Client: The target is a DUF6966 domain-containing protein from Pseudomonadota.

Target sequence: MDHRVSELATLVQEASDLLRRHSVTFWADWLGDDAARIRQLDFSGIEHLLSAYGGMGSLTDVYICPQSGHAIEAKNVESVNARLGSLLNRMYDGAKQLSREEFAATRRDPAI

Starting minibinder: DEFEERFNDLERYYSRYGGNPEEFFRSLYGSFSYRYEQGKLSEEEYRLYIEVLEEFRRYVEERQ

The two are predicted to dock like this:
């Protein structure tokens, strides 16, 4: 049983839901698609998720605040972004671990 | 090189965006401004990001 795959899909869906609640629809859609793929054991969802990290304009450049036009009150900005940051970090770590293990398994037992 | 790398990153994400361009730019301007005010970006990083974003905005507007 690989509950880490199920756990990752749950984290990615939670991040998607958080972003959608605050009208960050582009990234909410991106993550929702990845969560669905991961839950169906389509590991292309992991690579697609990882492609959202790093670089200018990436998922990690998102900051939910009124100045960015997001649906949020100023009093909630610190707590909401702290939760987003935590989710994104846990998602990255889980995705990298699974990706690394898949790569190692492929090298150890290459296909025919 | 640093400028070009970031410009290309923006183009990559923008090409997948598909939404209102003004929302794309407002989101990034707001994020960088807020993080700079919070002391989470150096003055040099902030200036570079804004310069790249303004150049990319011109690039996008010229193709509309």
């Amino acid at each position: 049983m690989d509950h880490r795959v199920s756990e990752l899909a749950t984290l990615v869906q939670e991040a998607s839901d958080l972003l959608r609640r605050h009208s960050v629809t582009f990234w909410a859609d991106w993550l929702g698609d990845d969560a669905a793929r991961i839950r169906q054991l389509d590991f292309s969802g992991i690579e697609h998720l990882l492609s959202a990290y790093g670089g200018m304009g990436s998922l990690t450049d998102v900051y939910i605040c009124p100045q960015s036009g997001h649906a949020i009150e100023a009093k909630n900005v610190e707590s909401v972004n702290a939760r987003l940051g935590s989710l994104l970090n846990r998602m990255y770590d889980g995705a990298k671990q699974l990706s690394r293990e898949e790569f190692a398994a492929t090298r150890r037992d290459p296909a025919i | 090189d640093e400028f070009e790398e970031r410009f290309n990153d923006l183009e990559r994400y923008y090409s997948r965006y598909g939404g209102n361009p003004e929302e794309f730019f407002r989101s990034l301007y707001g994020s960088f401004s807020y993080r700079y005010e919070q002391g989470k970006l150096s003055e040099e990083e902030y200036r570079l990001y804004i310069e790249v974003l303004e150049e990319f905005r011109r690039y996008v507007e010229e193709r509309q």

Consultant: Every structure and outcome here is a computed prediction, not a laboratory measurement.

Client: The first candidate is Tyr49Lys, in the binder's third helix, where the tyrosine rests against target Met56. What's the binding verdict?

Consultant: Favorable: stronger predicted binding, so this becomes the current lead. Lys49 only grazes Met56, and binder Leu53 loses its contact with that residue. Less contact doesn't explain a gain, though a bulky ring may fit poorly here.

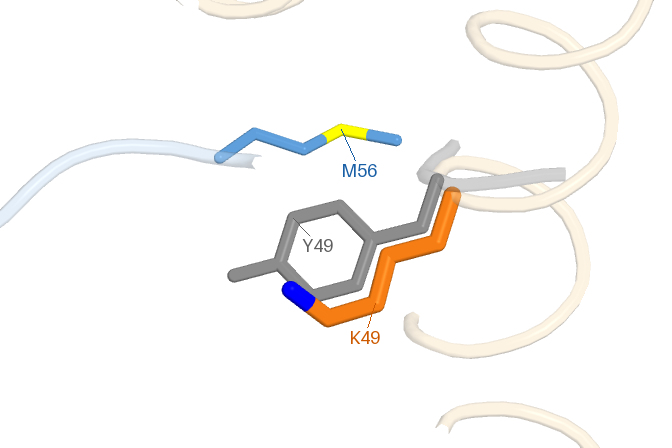
Tyr49Lys beside target Met56, with the old side chain gray, the new one orange and the target's residues blue. Here and below, any dashes link polar atoms that lie close in one sampled model; a bond that most other predictions lack is treated as absent in the text.

Client: Next come Phe32Tyr and Gln38Ala, both in helix 2. Phe32 touches target Met56 and Asp61, while Gln38 has no stable target contact. Keep the pair or drop it?

Consultant: Keep it; predicted binding improves, and both join Lys49 in the current lead. Tyr32 retains those contacts and hydrogen-bonds to Asp61. Binder Ser31 loses its bond to the Asp61 backbone, and binder Lys40 trades a hydrogen bond with target Tyr63 for packing. Neither mutation can take the credit from this result alone.

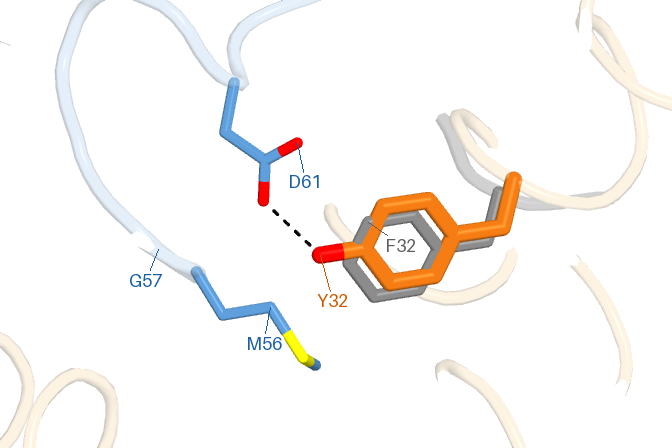
Phe32Tyr with target Met56, Gly57 and Asp61.

Client: Asn20Arg changes a binder loop residue with no lasting target contact. Would swapping the current lead for it improve our hit?

Consultant: No, it's predicted to be a lateral change. Arg20 finds no consistent partner either, which probably explains why.

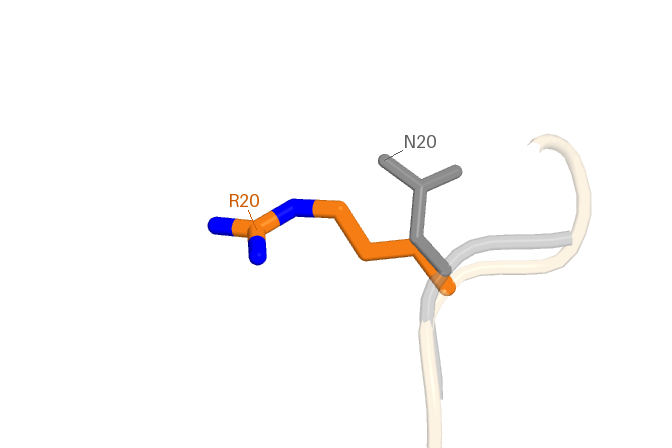
Asn20Arg, with no target residue close enough to draw.

Client: Binder Tyr34, in helix 2, lies against target Tyr63, Cys65, Gln67 and Val77, and Lys49 now leans on target Met56. Can I order Tyr34Phe with Lys49Tyr without worrying about losing binding?

Consultant: No, binding is expected to drop. Phe34 keeps only Tyr63, while Tyr49 still meets Met56. Binder Lys40 loses its Tyr63 contact and its salt bridge to target Glu78. Either mutation could be responsible, though Lys49Tyr is suspect because it reverses an earlier gain.

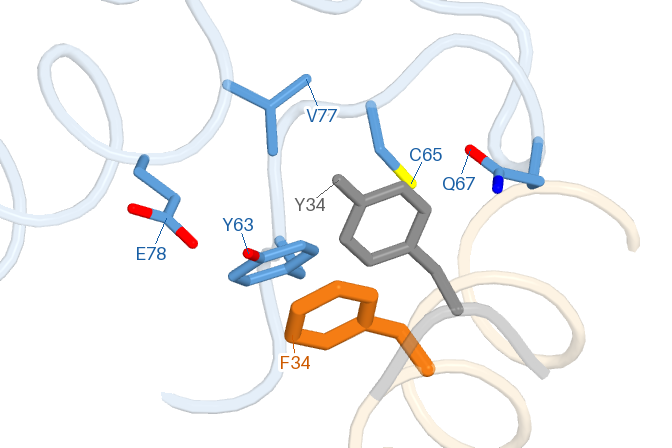
Tyr34Phe with target Tyr63, Cys65, Gln67, Val77 and Glu78.

Client: Binder Arg6, in helix 1, touches target Met56, and the backbone of Ser27, in helix 2, hydrogen-bonds to target Ser68. Is Arg6Tyr plus Ser27Asn favorable or unfavorable?

Consultant: Neither; the prediction is neutral. Tyr6 stays against Met56, and Asn27 keeps the existing bond while adding one to the Ser68 backbone. That addition may do little more than replace a bond to water.

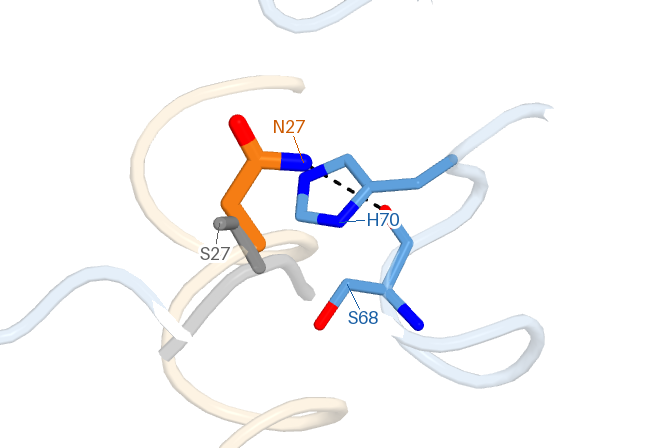
Ser27Asn with target Ser68 and His70.

Client: What's the verdict on Ser27Asn alone, starting from that same backbone bond to target Ser68?

Consultant: Indifferent: no real change in predicted binding. The extra bond to Ser68 appears again, and binder Ser31 regains its bond to the backbone of target Asp61. Additional hydrogen bonds don't automatically make a better design.

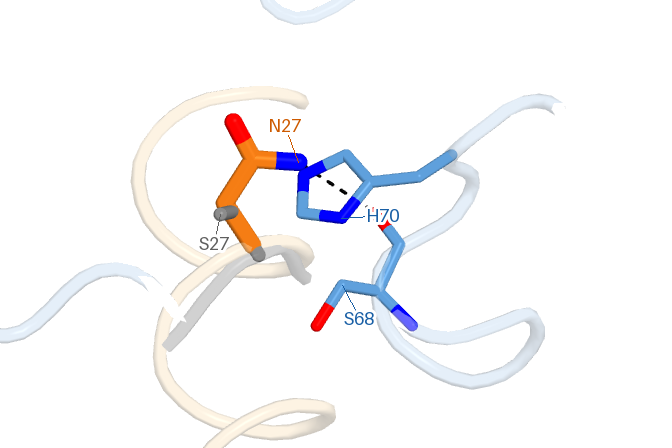
Ser27Asn as a single mutation, near target Ser68 and His70.

Client: Arg6Trp and Lys49Ala replace two binder residues that touch target Met56. Would you keep this candidate or drop it?

Consultant: Either way; modelled binding doesn't shift, so the current lead stays. Trp6 lies against Met56, Ala49 hardly reaches it, and binder Ser27 gains a hydrogen bond to target His70. Lysine seems dispensable at position 49, unless the two mutations offset each other.

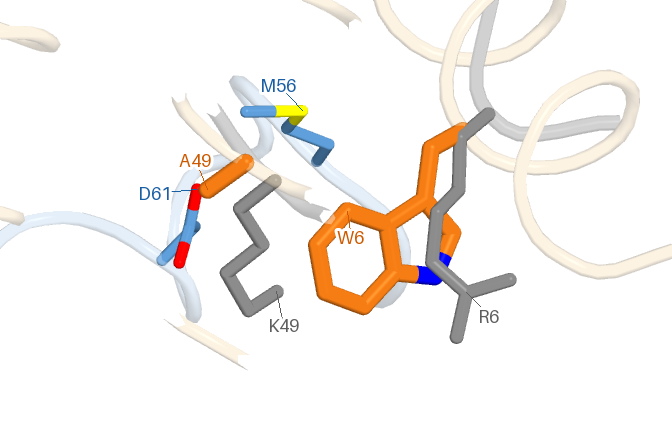
Lys49Ala and Arg6Trp with target Met56 and Asp61.

Client: Binder Leu10, in helix 1, also sits against target Met56. Would moving to Leu10Tyr improve our hit?

Consultant: No, it's a large predicted setback. Tyr10 reaches target Gly57 as well as Met56, binder Arg16 picks up target Phe26, and binder Ser31 bonds to the backbone of target Asp61. Despite these additions, the larger ring and its polar hydroxyl probably fit badly in a space suited to leucine.

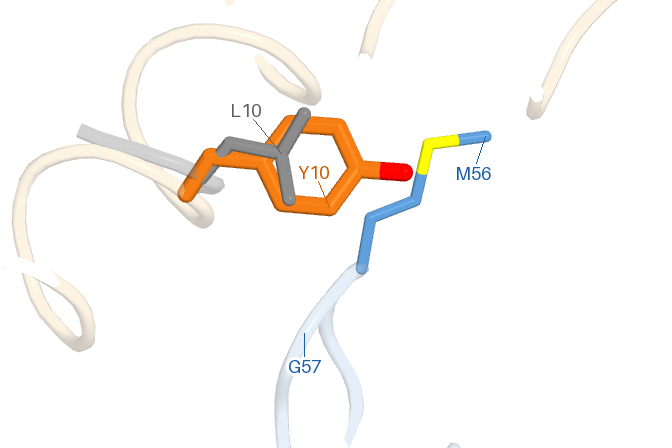
Leu10Tyr with target Met56 and Gly57.

Client: Can I safely order Arg6Phe, given the arginine's contact with target Met56?

Consultant: Yes, binding is predicted to hold steady. Phe6 preserves the contact, suggesting that an aromatic ring and arginine's hydrocarbon stem serve about equally well beside methionine.

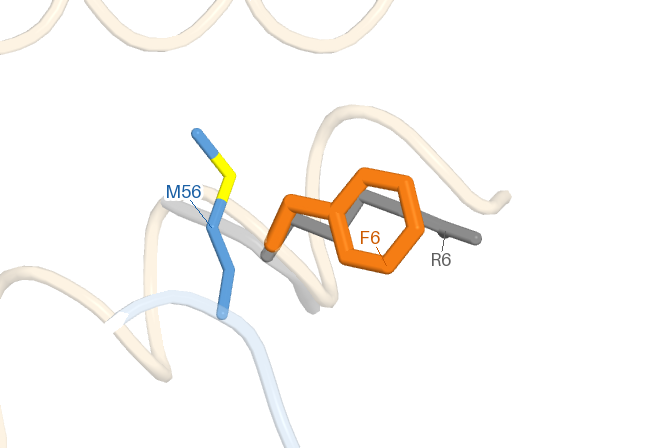
Arg6Phe beside target Met56.

Client: Tyr34Leu removes the ring that meets target Tyr63, Cys65, Gln67 and Val77. Is that favorable or unfavorable?

Consultant: Neither; it looks neutral in the prediction. Leu34 keeps all but Val77. Binder Lys40 loses its salt bridge to target Glu78 and switches from packing against Tyr63 to hydrogen-bonding with it. This patch apparently doesn't require an aromatic partner.

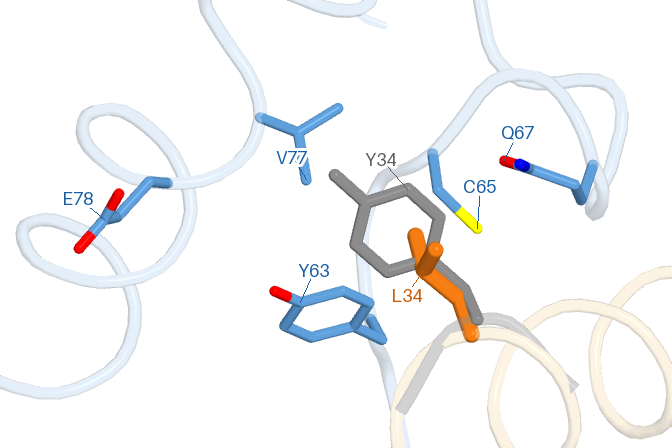
Tyr34Leu with target Tyr63, Cys65, Gln67, Val77 and Glu78.

Client: Binder Arg26, in helix 2, just brushes target Gln67, Ser68 and Gly69. What's the verdict on Arg26Thr?

Consultant: Indifferent: computed binding is much the same. Thr26 skims Gln67 and Ser68. With such glancing contact, the arginine's length and charge probably contribute little.

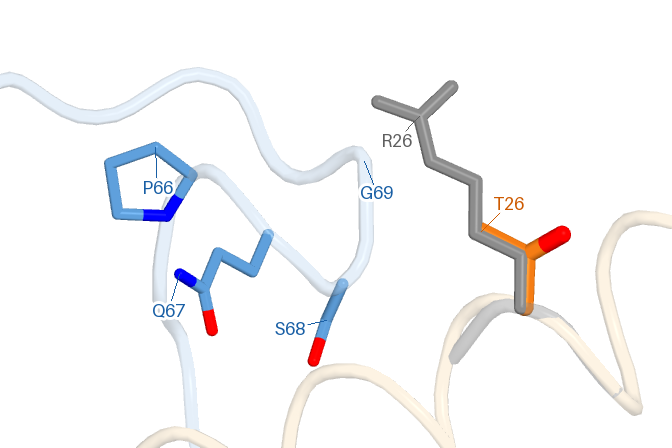
Arg26Thr with target Pro66, Gln67, Ser68 and Gly69.

Client: Tyr32Phe reverts the binder residue that touches target Met56 and Asp61 and hydrogen-bonds to the latter. Keep or drop?

Consultant: Either way; predicted binding is level, and the current lead retains Tyr32. Phe32 touches both residues without the hydrogen bond, while binder Ser31 bonds to the Asp61 backbone and contacts target Tyr63. The hydroxyl therefore seems optional. That hints at a role for Gln38Ala in the earlier gain, although Ala38 has no contacts to explain it.

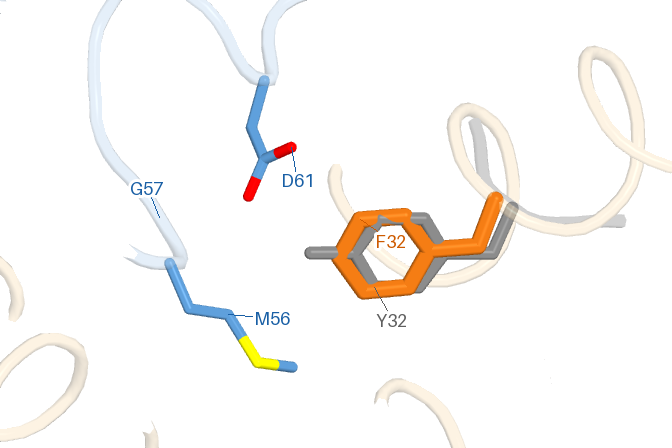
Tyr32Phe with target Met56, Gly57 and Asp61.

Client: Binder Asp9, in helix 1, lies along target Gly55 and Met56. Would Asp9Tyr improve on the current lead?

Consultant: No, the prediction is a sideways move. Tyr9 keeps both contacts and extends to target Gly54. Covering more of this glycine-rich loop may offer little, since glycine has no side chain to interlock with.

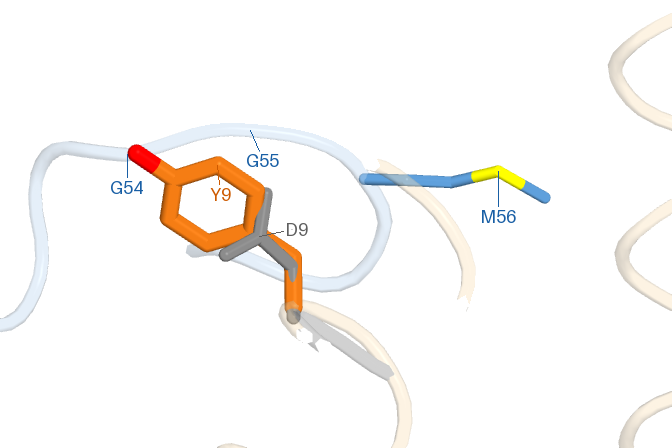
Asp9Tyr with target Gly54, Gly55 and Met56.

Client: Leu10Asp replaces the leucine against target Met56. Can I order it without risking binding?

Consultant: No, predicted binding falls sharply. Asp10 still touches Met56, but binder Arg6 and Asp9 lose it, and Asp9 also loses target Gly55. New contacts from binder Tyr13 to target Trp30 and binder Arg16 to target Phe26 don't compensate. Burying a charge beside methionine is probably costly. Together with the tyrosine result, this suggests position 10 needs a nonpolar side chain of moderate size.

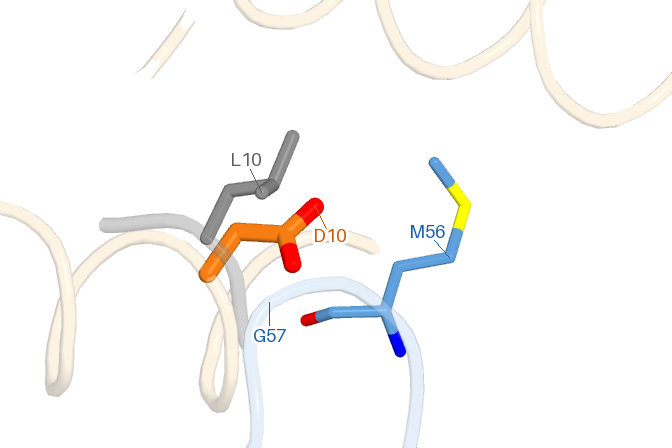
Leu10Asp with target Met56 and Gly57.

Client: Binder Arg6 and Val52, the latter in helix 3, both touch target Met56. Is Arg6Glu with Val52Ala favorable or unfavorable?

Consultant: Unfavorable, according to the prediction. Both new residues still reach Met56, so the contacts alone don't explain it. Alanine may enclose the methionine less snugly, or glutamate may be a poor neighbor for it, but the two effects can't be separated.

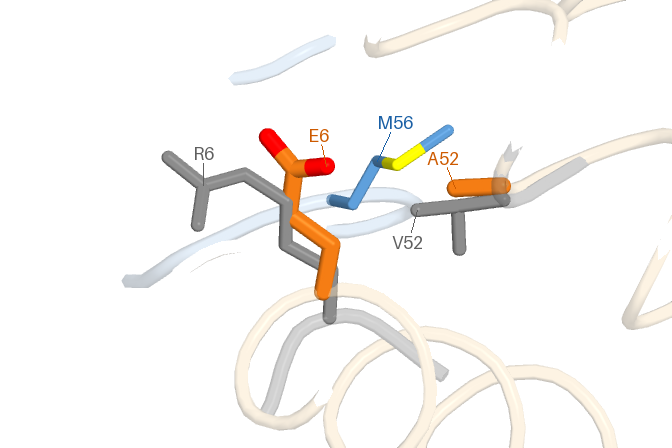
Arg6Glu and Val52Ala around target Met56.

Client: What's the verdict on Tyr34Asp, where the tyrosine meets target Tyr63, Cys65, Gln67 and Val77?

Consultant: Indifferent: no real change is predicted. Asp34 keeps Tyr63 and Cys65, and binder Ser33 gains a hydrogen bond to Gln67. Binder Lys40 trades its Tyr63 packing and its salt bridge to target Glu78 for a hydrogen bond to Tyr63, and binder Asp9 loses target Met56. The new bonds may offset the losses. Such tolerance at position 34 casts more suspicion on Lys49Tyr in the earlier pairing with Tyr34Phe.

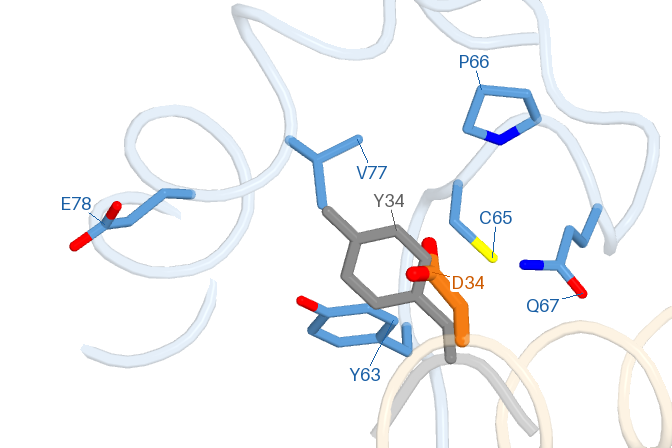
Tyr34Asp with target Tyr63, Cys65, Pro66, Gln67, Val77 and Glu78.

Client: Binder Ser31, in helix 2, hydrogen-bonds through its backbone to target Ser68. Would you keep Ser31Gly or drop it?

Consultant: Keep it; predicted binding improves, making this the current lead. Gly31 preserves the backbone bond, binder Ser27 gains a hydrogen bond to target His70, and binder Lys40 bonds to target Tyr63 instead of packing against it. Glycine usually destabilizes a helix, but removing the side chain here may let helix 2 settle better against the target.

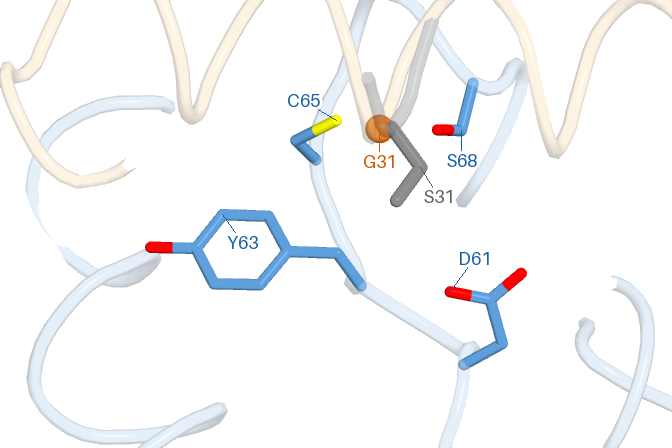
Ser31Gly with target Asp61, Tyr63, Cys65 and Ser68.

Client: In this lead, binder Arg6 still touches target Met56. Would switching to Arg6Tyr improve our hit?

Consultant: No, it's modelled as a lateral change, so Arg6 stays. Tyr6 keeps the contact, binder Asp9 gains a hydrogen bond to the Met56 backbone, and binder Leu53 touches Met56 again. As before, a ring seems acceptable here without offering an advantage.

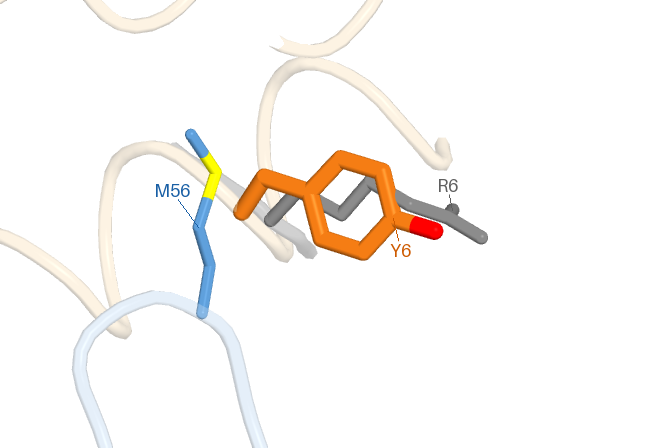
Arg6Tyr beside target Met56.

Client: Which design is best overall?

Consultant: The one carrying Tyr49Lys, Phe32Tyr, Gln38Ala and Ser31Gly. It is predicted to bind far better than the starting design, and its interface is modelled with confidence.

Final sequence: DEFEERFNDLERYYSRYGGNPEEFFRSLYGGYSYRYEAGKLSEEEYRLKIEVLEEFRRYVEERQ

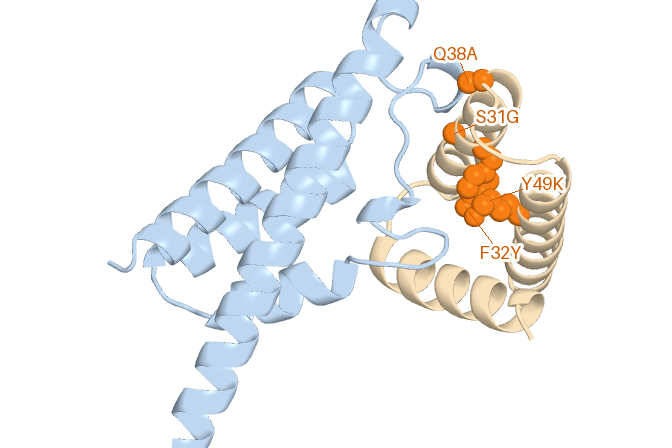
The whole final complex, with the target pale blue, the binder pale orange and side chains that differ from the start as orange spheres.

Client: What does this target want from a binder?

Consultant: The predictions favor a snug enclosure of target Met56, formed by binder positions 6, 9, 10, 32, 49 and 52. Position 10 is the most sensitive of those tested and does best with leucine. Position 32 accepts phenylalanine or tyrosine, position 6 arginine or an aromatic, and position 9 aspartate or tyrosine. Position 49 prefers lysine to tyrosine.

Along helix 2, they favor glycine at 31, with the backbones of residues 27 and 31 bonded to target Ser68. Position 34 meets target Tyr63 and tolerates tyrosine, leucine or aspartate. Binder Arg35 forms a salt bridge with target Asp61, and in helix 1, Tyr13 rests against target Trp27 while bonding to the backbones of target Ser51 and Gly54. Both look important, but no candidate tests them.

The predictions argue against tyrosine or aspartate at position 10, restoring tyrosine at 49, and combining Arg6Glu with Val52Ala. They favor side chains that fit the available space over those that merely add contacts.